Substitutions in an antibody Fv against a phage protein

The target is a small phage protein, or possibly one domain of it. Its site combines charged helical surfaces with loops, one of them rich in aromatic residues.

Target sequence: MIKNSLQAKELAVILSVSKSKAGQIIRELNKELEDEGYIAIRGRIPVQLAREKFPYHGLSDERIMEALKKENE

Starting Fv: VH: QVQLQESGPGLVKPSQTLSLTCTVSGGSITDSDAYYSWIRQPPGKGLEWIGVILYGVSPNYSPSLKSRVSISWDTSKNQFSLKLSSVTPADTAVYYCARSDVSRRRPALDYWGQGTMVTVSS VL: QSALTQPPSVSGTPGQSVTISCAGANNDVVYYDYVSWYQQLPGTAPKLMIYKVSNRPSGIPDRFSGSKSGNTASLTISGLQAEDEADYYCASFGTSDPLVFGTGTKLTVL

Co-folded model of the target and the binder:
Amino acid sequence: MIKNSLQAKELAVILSVSKSKAGQIIRELNKELEDEGYIAIRGRIPVQLAREKFPYHGLSDERIMEALKKENE
Amino acid sequence: QVQLQESGPGLVKPSQTLSLTCTVSGGSITDSDAYYSWIRQPPGKGLEWIGVILYGVSPNYSPSLKSRVSISWDTSKNQFSLKLSSVTPADTAVYYCARSDVSRRRPALDYWGQGTMVTVSS
Amino acid sequence: QSALTQPPSVSGTPGQSVTISCAGANNDVVYYDYVSWYQQLPGTAPKLMIYKVSNRPSGIPDRFSGSKSGNTASLTISGLQAEDEADYYCASFGTSDPLVFGTGTKLTVL
């Protein structure tokens, strides 16, 4: 199944930052979405937005699935 | 307008460390929406991405170079720097610094420095 | 080391159209939608011409266009002019290398 949104725990693994920092990033990006007239979901950001904001961090479907497996283990 | 300028020695001896600095004006290196990269181009050859830095996030490097490369910043001077260790003549290239502004959801290298030639020779 | 494959050279005459391809062998250009194209005039730094496959930055003439089909992106230059003679590079984000440039194409205007 292809994941279409990220939570702080997944973003933290992908960016190599704390969960607290990842949570702050999600809040800031959701503010940007709301300012542009989109509906933001608290605690989550769309994968497409994450790819556009963090293009150098390998946000392929494979790496996102790897981050999910690490959190489940 | 964002401008980038590379500086550093143009000649480096083999086995030494190549050290370059990119000075940024018209923008801040601590901007969470701005990535800064080093790219090189050996004479007559193509572009090779070296690595990227984003303030507050771990640097990311080309796998072929990551054992010899580090990128760091000096926020007080609004600069970021490249160090490439154990150089050989194969590291002779024009070195560019470049910027990606992701605040507009357009991840591409939209600003480049003019480049600085570094020759590795004894 | 990964690279996006481009033809080494292409040529055309003024007023014609040329197309430069950019194909991923180990990268999936189609799924990222973040292919960019750079023009490098002799002795100068690269200049961004196209981002996100088909978008032009402000100031880039509309005779430069980009597209993709399958795992191949293309840059098309219509109404070819002498000033378009340059090296052209594509770039995209790969799974192993965070940013991958194409091998480069020399465009000659005859």

Numbering is sequential along each chain. Binder residues carry the prefix VH or VL, and all others belong to the target. Every structure here, and every verdict on whether binding rises, falls or holds, is computed rather than measured.

Initially, the Fv gathers around the target's Phe54, Pro55, Tyr56 and His57, with salt bridges to the neighbouring helices. Each design is compared with the parent sequence, meaning the best one so far.

What does VH Tyr35→Thr + VH Ser100→Leu do to binding?

Prediction: The design ranks worse. In the parent sequence, VH Tyr35 of CDR-H1 lies along Phe54 through His57 and hydrogen-bonds to His57, while VH Ser100 of CDR-H3 meets Tyr56. Threonine may cover too little of this loop, or leucine may crowd it, but there is no reliable model of the new complex.

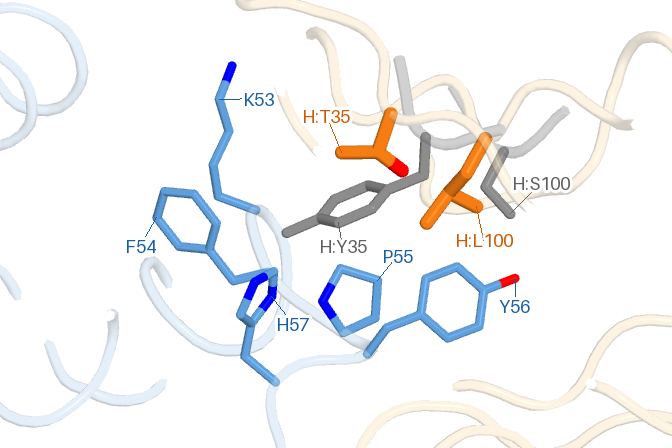
VH Tyr35→Thr + VH Ser100→Leu beside target Lys53 through His57, with old side chains gray, new ones orange and target residues blue. The close-ups each come from a single predicted structure, whose polar contacts are dashed; the description keeps to bonds found in a majority of the models.

How does VH Tyr35→Val + VH Pro107→Arg + VL Ser96→Gly fare?

Prediction: Computed binding goes down sharply. The aromatic ring at VH 35 is removed, and VH Pro107, which rests on Pro55, becomes long and charged. VL Ser96 has no consistent contact to lose, making the VH substitutions likelier causes, although the new binding geometry is uncertain.

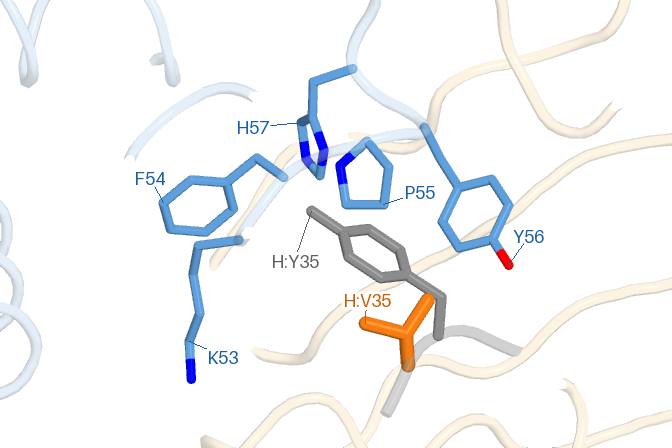
VH Tyr35→Val beside target Lys53 through His57.

What follows from VH Tyr35→Ile + VL Tyr34→Asp?

Prediction: The Fv is predicted to bind more weakly. VL Tyr34 of CDR-L1 originally hydrogen-bonds to Gln48 and lies against Arg51 and Glu52. Aspartate might repel Glu52, and isoleucine cannot reproduce the VH Tyr35 hydrogen bond. No dependable structure is available to check either idea.

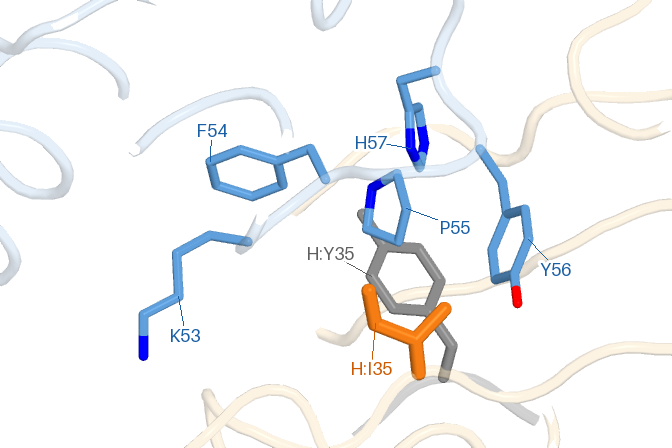
VH Tyr35→Ile beside target Lys53 through His57.

How does VH Asp31→Ser + VH Ser58→Gly compare?

Prediction: It ranks better and becomes the parent sequence. VH Ser58 of CDR-H2 only grazes Leu15, Ser16 and His57, whereas the glycine backbone hydrogen-bonds to the Leu15 backbone and to His57. Neighbouring VH Val57 gains contact with Val17, and VH Arg105 pairs with Glu52, though VH Asp33 loses its salt bridge to Lys53. Glycine plausibly lets the loop settle closer. VH 31 makes no steady contact in either form, but the substitutions are not tested separately.

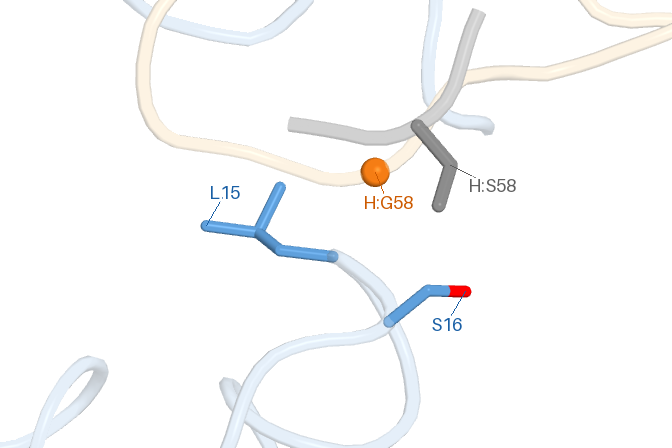
VH Ser58→Gly near target Leu15 and Ser16.

What is the effect of VH Ala108→Phe + VL Thr95→His?

Prediction: The pair is predicted to be tolerated, ranking about the same, and is not kept. Phenylalanine, like alanine, merely brushes Tyr56. VL 95 trades a backbone hydrogen bond to target Ser60 for packing against Glu62. Packing gained elsewhere may offset the loss of the bond between VH Gly58 and Leu15.

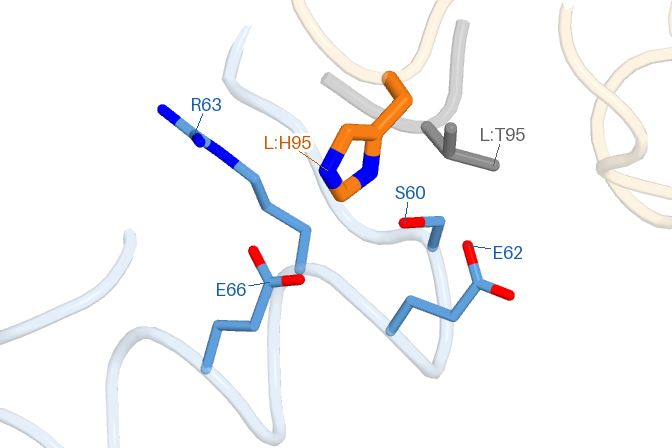
VL Thr95→His with target Ser60, Glu62, Arg63 and Glu66.

What happens with VH Tyr35→His?

Prediction: The design is predicted to bind more tightly and is carried forward. Tyrosine spans Phe54 through His57 and bonds to His57; histidine stays against Phe54 and hydrogen-bonds to the Lys53 backbone instead. VH Leu109 also comes to rest on Tyr56. The smaller ring seems to keep a flat packing surface while placing a polar nitrogen within reach of the target's main chain.

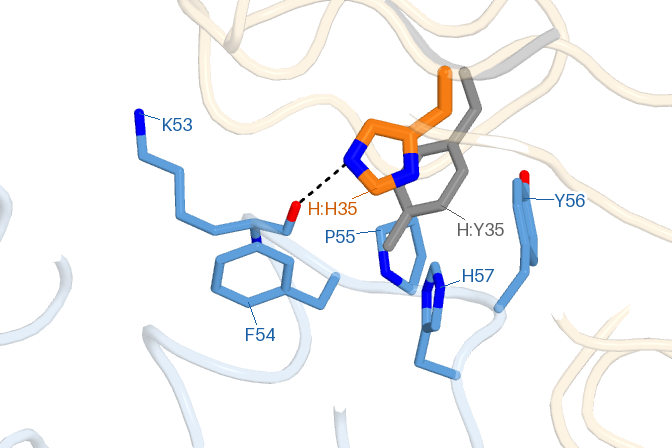
VH Tyr35→His beside target Lys53 through His57.

Where does VH Gly56→Trp + VH Pro107→Tyr rank?

Prediction: It ranks far worse. VH Gly56 only skims Val17 and Lys21, while tryptophan bonds to Lys21 through its backbone. Tyrosine keeps the proline's packing on Glu52 and Pro55 and adds a hydrogen bond to the Glu52 backbone. However, the Fv shifts, separating VH His35 from Phe54, VH Val57 from Val17 and VH Gly58 from its Leu15 partner. The extra bulk probably displaces better contacts than it creates.

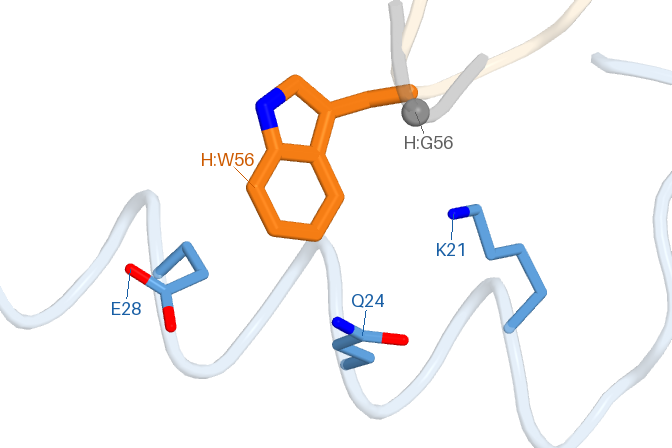
VH Gly56→Trp near target Lys21, Gln24 and Glu28, with the old binder laid onto the new pose.

How does binding respond to VH Gly58→Ser + VH Ala108→Tyr?

Prediction: Computed binding goes down steeply. Serine keeps the bond to His57 but engages Ser16 instead of Leu15, and VH Val57 leaves Val17. VH Ala108 has a backbone hydrogen bond to Tyr56 in this parent sequence, whereas tyrosine hardly reaches that residue. Since phenylalanine at VH 108 is tolerated in an earlier design, suspicion leans toward the serine, though either could contribute.

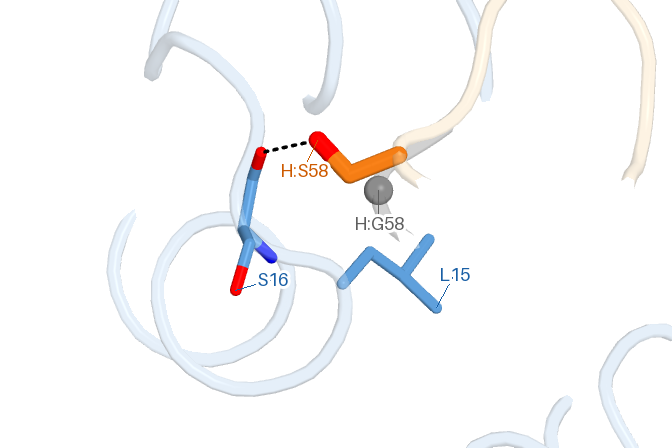
VH Gly58→Ser near target Leu15 and Ser16.

What comes of VH Asn60→Ser + VH Ser100→Ala + VH Ala108→Gly?

Prediction: The combination is predicted to be advantageous, and all three substitutions enter the parent sequence. VH Ser60 preserves the asparagine's hydrogen bond to the Tyr56 backbone and its contact with His57. VH Ala100 packs against Tyr56, which serine only grazes, and VH Gly108 retains the backbone bond to it. Smaller side chains may accommodate that ring more comfortably, but the contacts change little and single out no substitution.

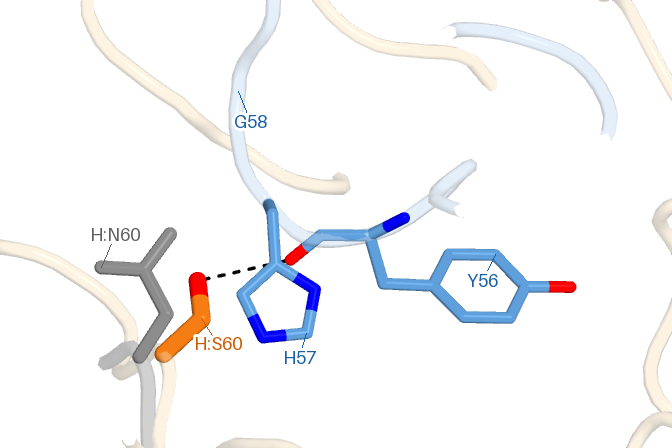
VH Asn60→Ser with target Tyr56, His57 and Gly58.

What does VH Gly58→Arg do?

Prediction: The Fv is predicted to bind much more weakly. Arginine leans on Ser16, and the glycine's backbone hydrogen bonds to Leu15 and His57 disappear. This isolated substitution suggests that a side chain here obstructs the close approach of the main chain.

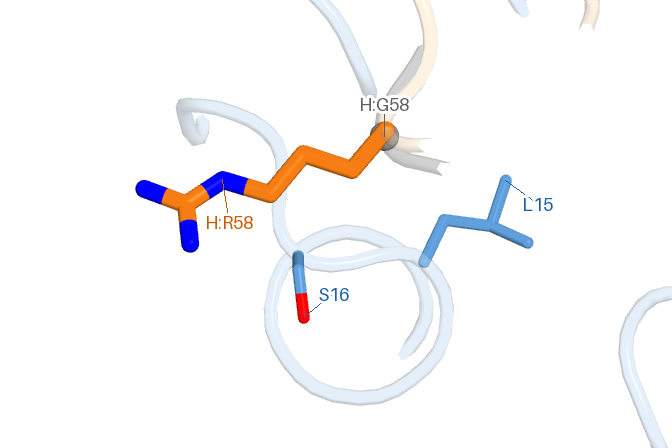
VH Gly58→Arg near target Leu15 and Ser16.

How does VH His35→Tyr + VH Gly58→Ser + VH Ser60→Asn fare?

Prediction: Restoring these starting residues ranks far worse. Tyrosine bonds to His57 in place of the Lys53 backbone, serine exchanges Leu15 for Ser16, and asparagine holds the Tyr56 backbone without packing against His57. VH Val102 also loses its hold on Lys53. The result fits the earlier preferences at VH 35 and VH 58, without dividing the cost among the three.

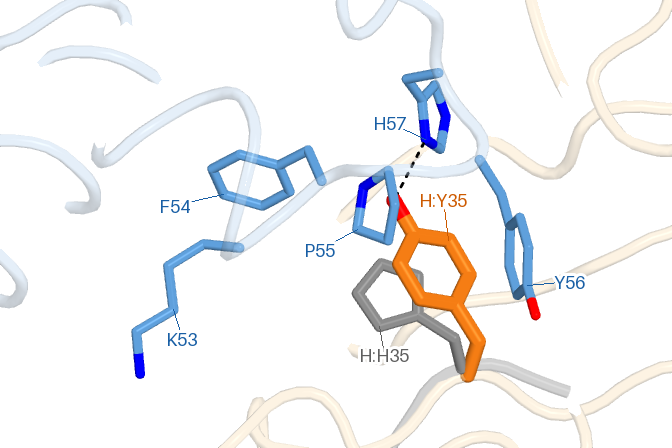
VH His35→Tyr beside target Lys53 through His57.

What is the effect of VL Phe93→Leu?

Prediction: Computed binding is essentially unchanged, and the parent sequence stays. Phenylalanine in CDR-L3 touches target Arg51 and Ser60, while leucine settles against target Gly58 and Leu59. One hydrophobic side chain apparently serves about as well as the other.

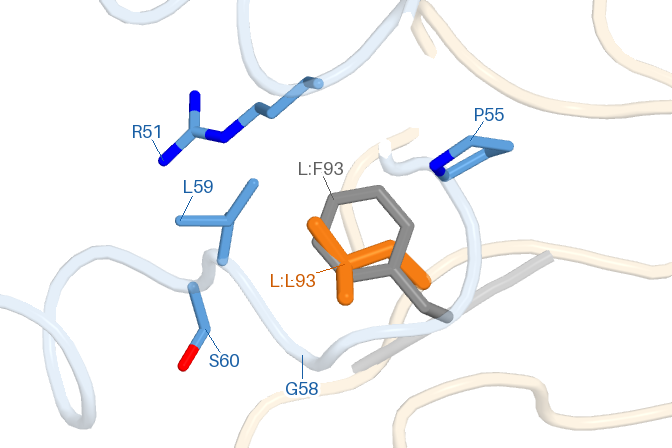
VL Phe93→Leu among target Arg51, Pro55, Gly58, Leu59 and Ser60.

What happens with VH His35→Ile + VH Gly56→Ala + VL Phe93→Val?

Prediction: The set is predicted to be severely damaging. Isoleucine retains contact with Pro55 and Tyr56 but gives up Phe54 and the Lys53 backbone bond. Alanine, like glycine, scarcely meets Val17 and Lys21. Valine loses the phenylalanine's packing and only brushes Pro55, while VH Ala100 and VH Leu109 come away from Tyr56. Losing histidine is a plausible cause, though the shortened VL side chain may share responsibility.

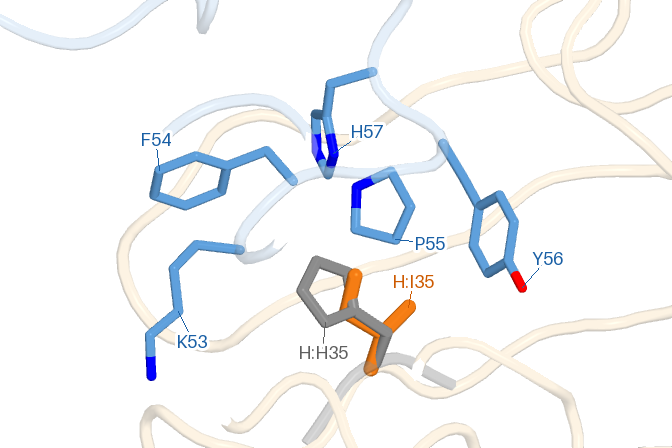
VH His35→Ile beside target Lys53 through His57.

How does VH Arg105→Lys + VL Pro98→Met compare?

Prediction: It is predicted to bind far more weakly. VH Arg105 forms salt bridges with Glu36 and Glu52 and lies against Leu49; lysine keeps the charge yet hardly reaches Glu52. Arginine's longer, forked side chain may be what spans these acids. Methionine also loses the proline's contacts with target His57 and Gly58, so the cost may be shared.

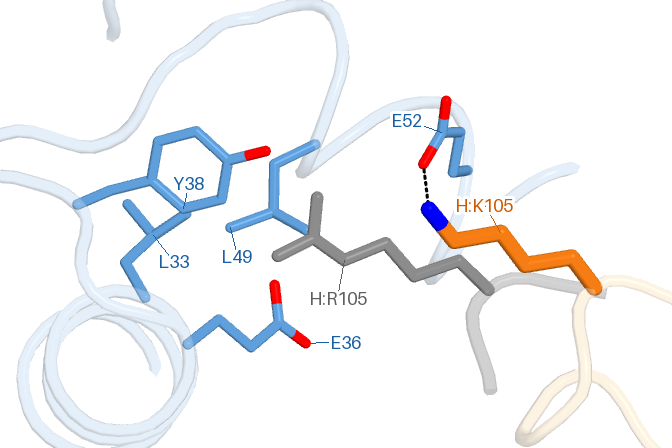
VH Arg105→Lys with target Leu33, Glu36, Tyr38, Leu49 and Glu52.

What follows from VH Val102→Trp + VH Arg105→Asn + VL Tyr34→Trp?

Prediction: Computed binding goes down greatly. VH Trp102 still packs against Lys53 and Pro55, but bonds to the Glu52 backbone in place of valine's backbone bond to Lys53. Short, neutral asparagine makes no lasting contact. VL 34 moves from Arg51 to Glu52, and VL Lys52 loses its salt bridge to that glutamate. Leaving the target's acids unpaired probably outweighs the added aromatic packing.

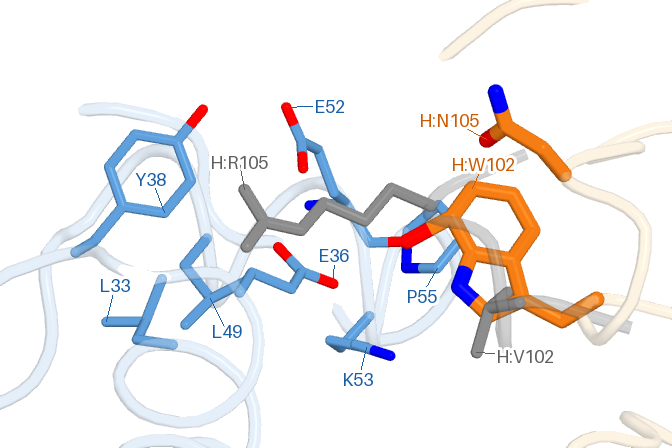
VH Val102→Trp + VH Arg105→Asn with target Glu36, Leu49, Glu52, Lys53 and Pro55.

The best design overall carries VH Asp31→Ser + VH Tyr35→His + VH Ser58→Gly + VH Asn60→Ser + VH Ser100→Ala + VH Ala108→Gly, with VL unchanged. It ranks far better than the starting Fv, and its interface is modelled with confidence.

Final Fv: VH: QVQLQESGPGLVKPSQTLSLTCTVSGGSITSSDAHYSWIRQPPGKGLEWIGVILYGVGPSYSPSLKSRVSISWDTSKNQFSLKLSSVTPADTAVYYCARADVSRRRPGLDYWGQGTMVTVSS VL: QSALTQPPSVSGTPGQSVTISCAGANNDVVYYDYVSWYQQLPGTAPKLMIYKVSNRPSGIPDRFSGSKSGNTASLTISGLQAEDEADYYCASFGTSDPLVFGTGTKLTVL

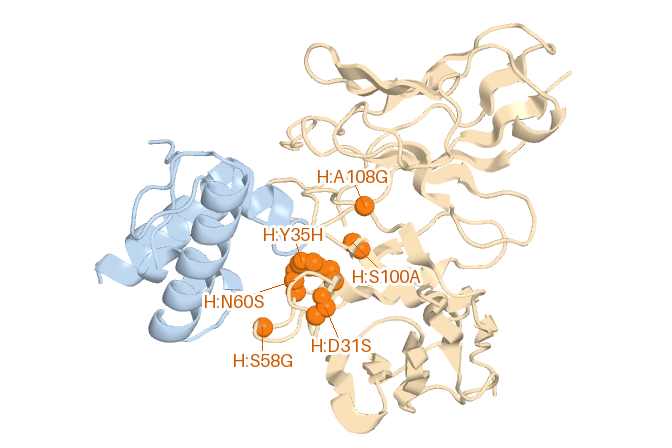
The whole final complex, with the target pale blue, the binder pale orange and side chains that differ from the start as orange spheres.

The predictions favor a binder that encloses the target loop from Phe54 to His57 and hydrogen-bonds to nearby backbone. The clearest preferences are histidine at VH 35, a compact polar ring that reaches the Lys53 main chain, and glycine at VH 58, whose backbone meets Leu15 and His57. Around Tyr56, small residues at VH 60, VH 100 and VH 108 are favored as a group, alongside hydrophobic VH Val52, VH Leu109 and VL Leu99. The acidic patch appears to want arginine at VH 105 for Glu36 and Glu52, supported by VL Lys52, while VL 93 accepts phenylalanine or leucine.

The predictions disfavor arginine at VH 58. On the less direct evidence of combined substitutions, they also argue against serine there, threonine or aliphatic residues at VH 35, lysine or asparagine at VH 105, and bulky replacements at VH 56 and VH 107.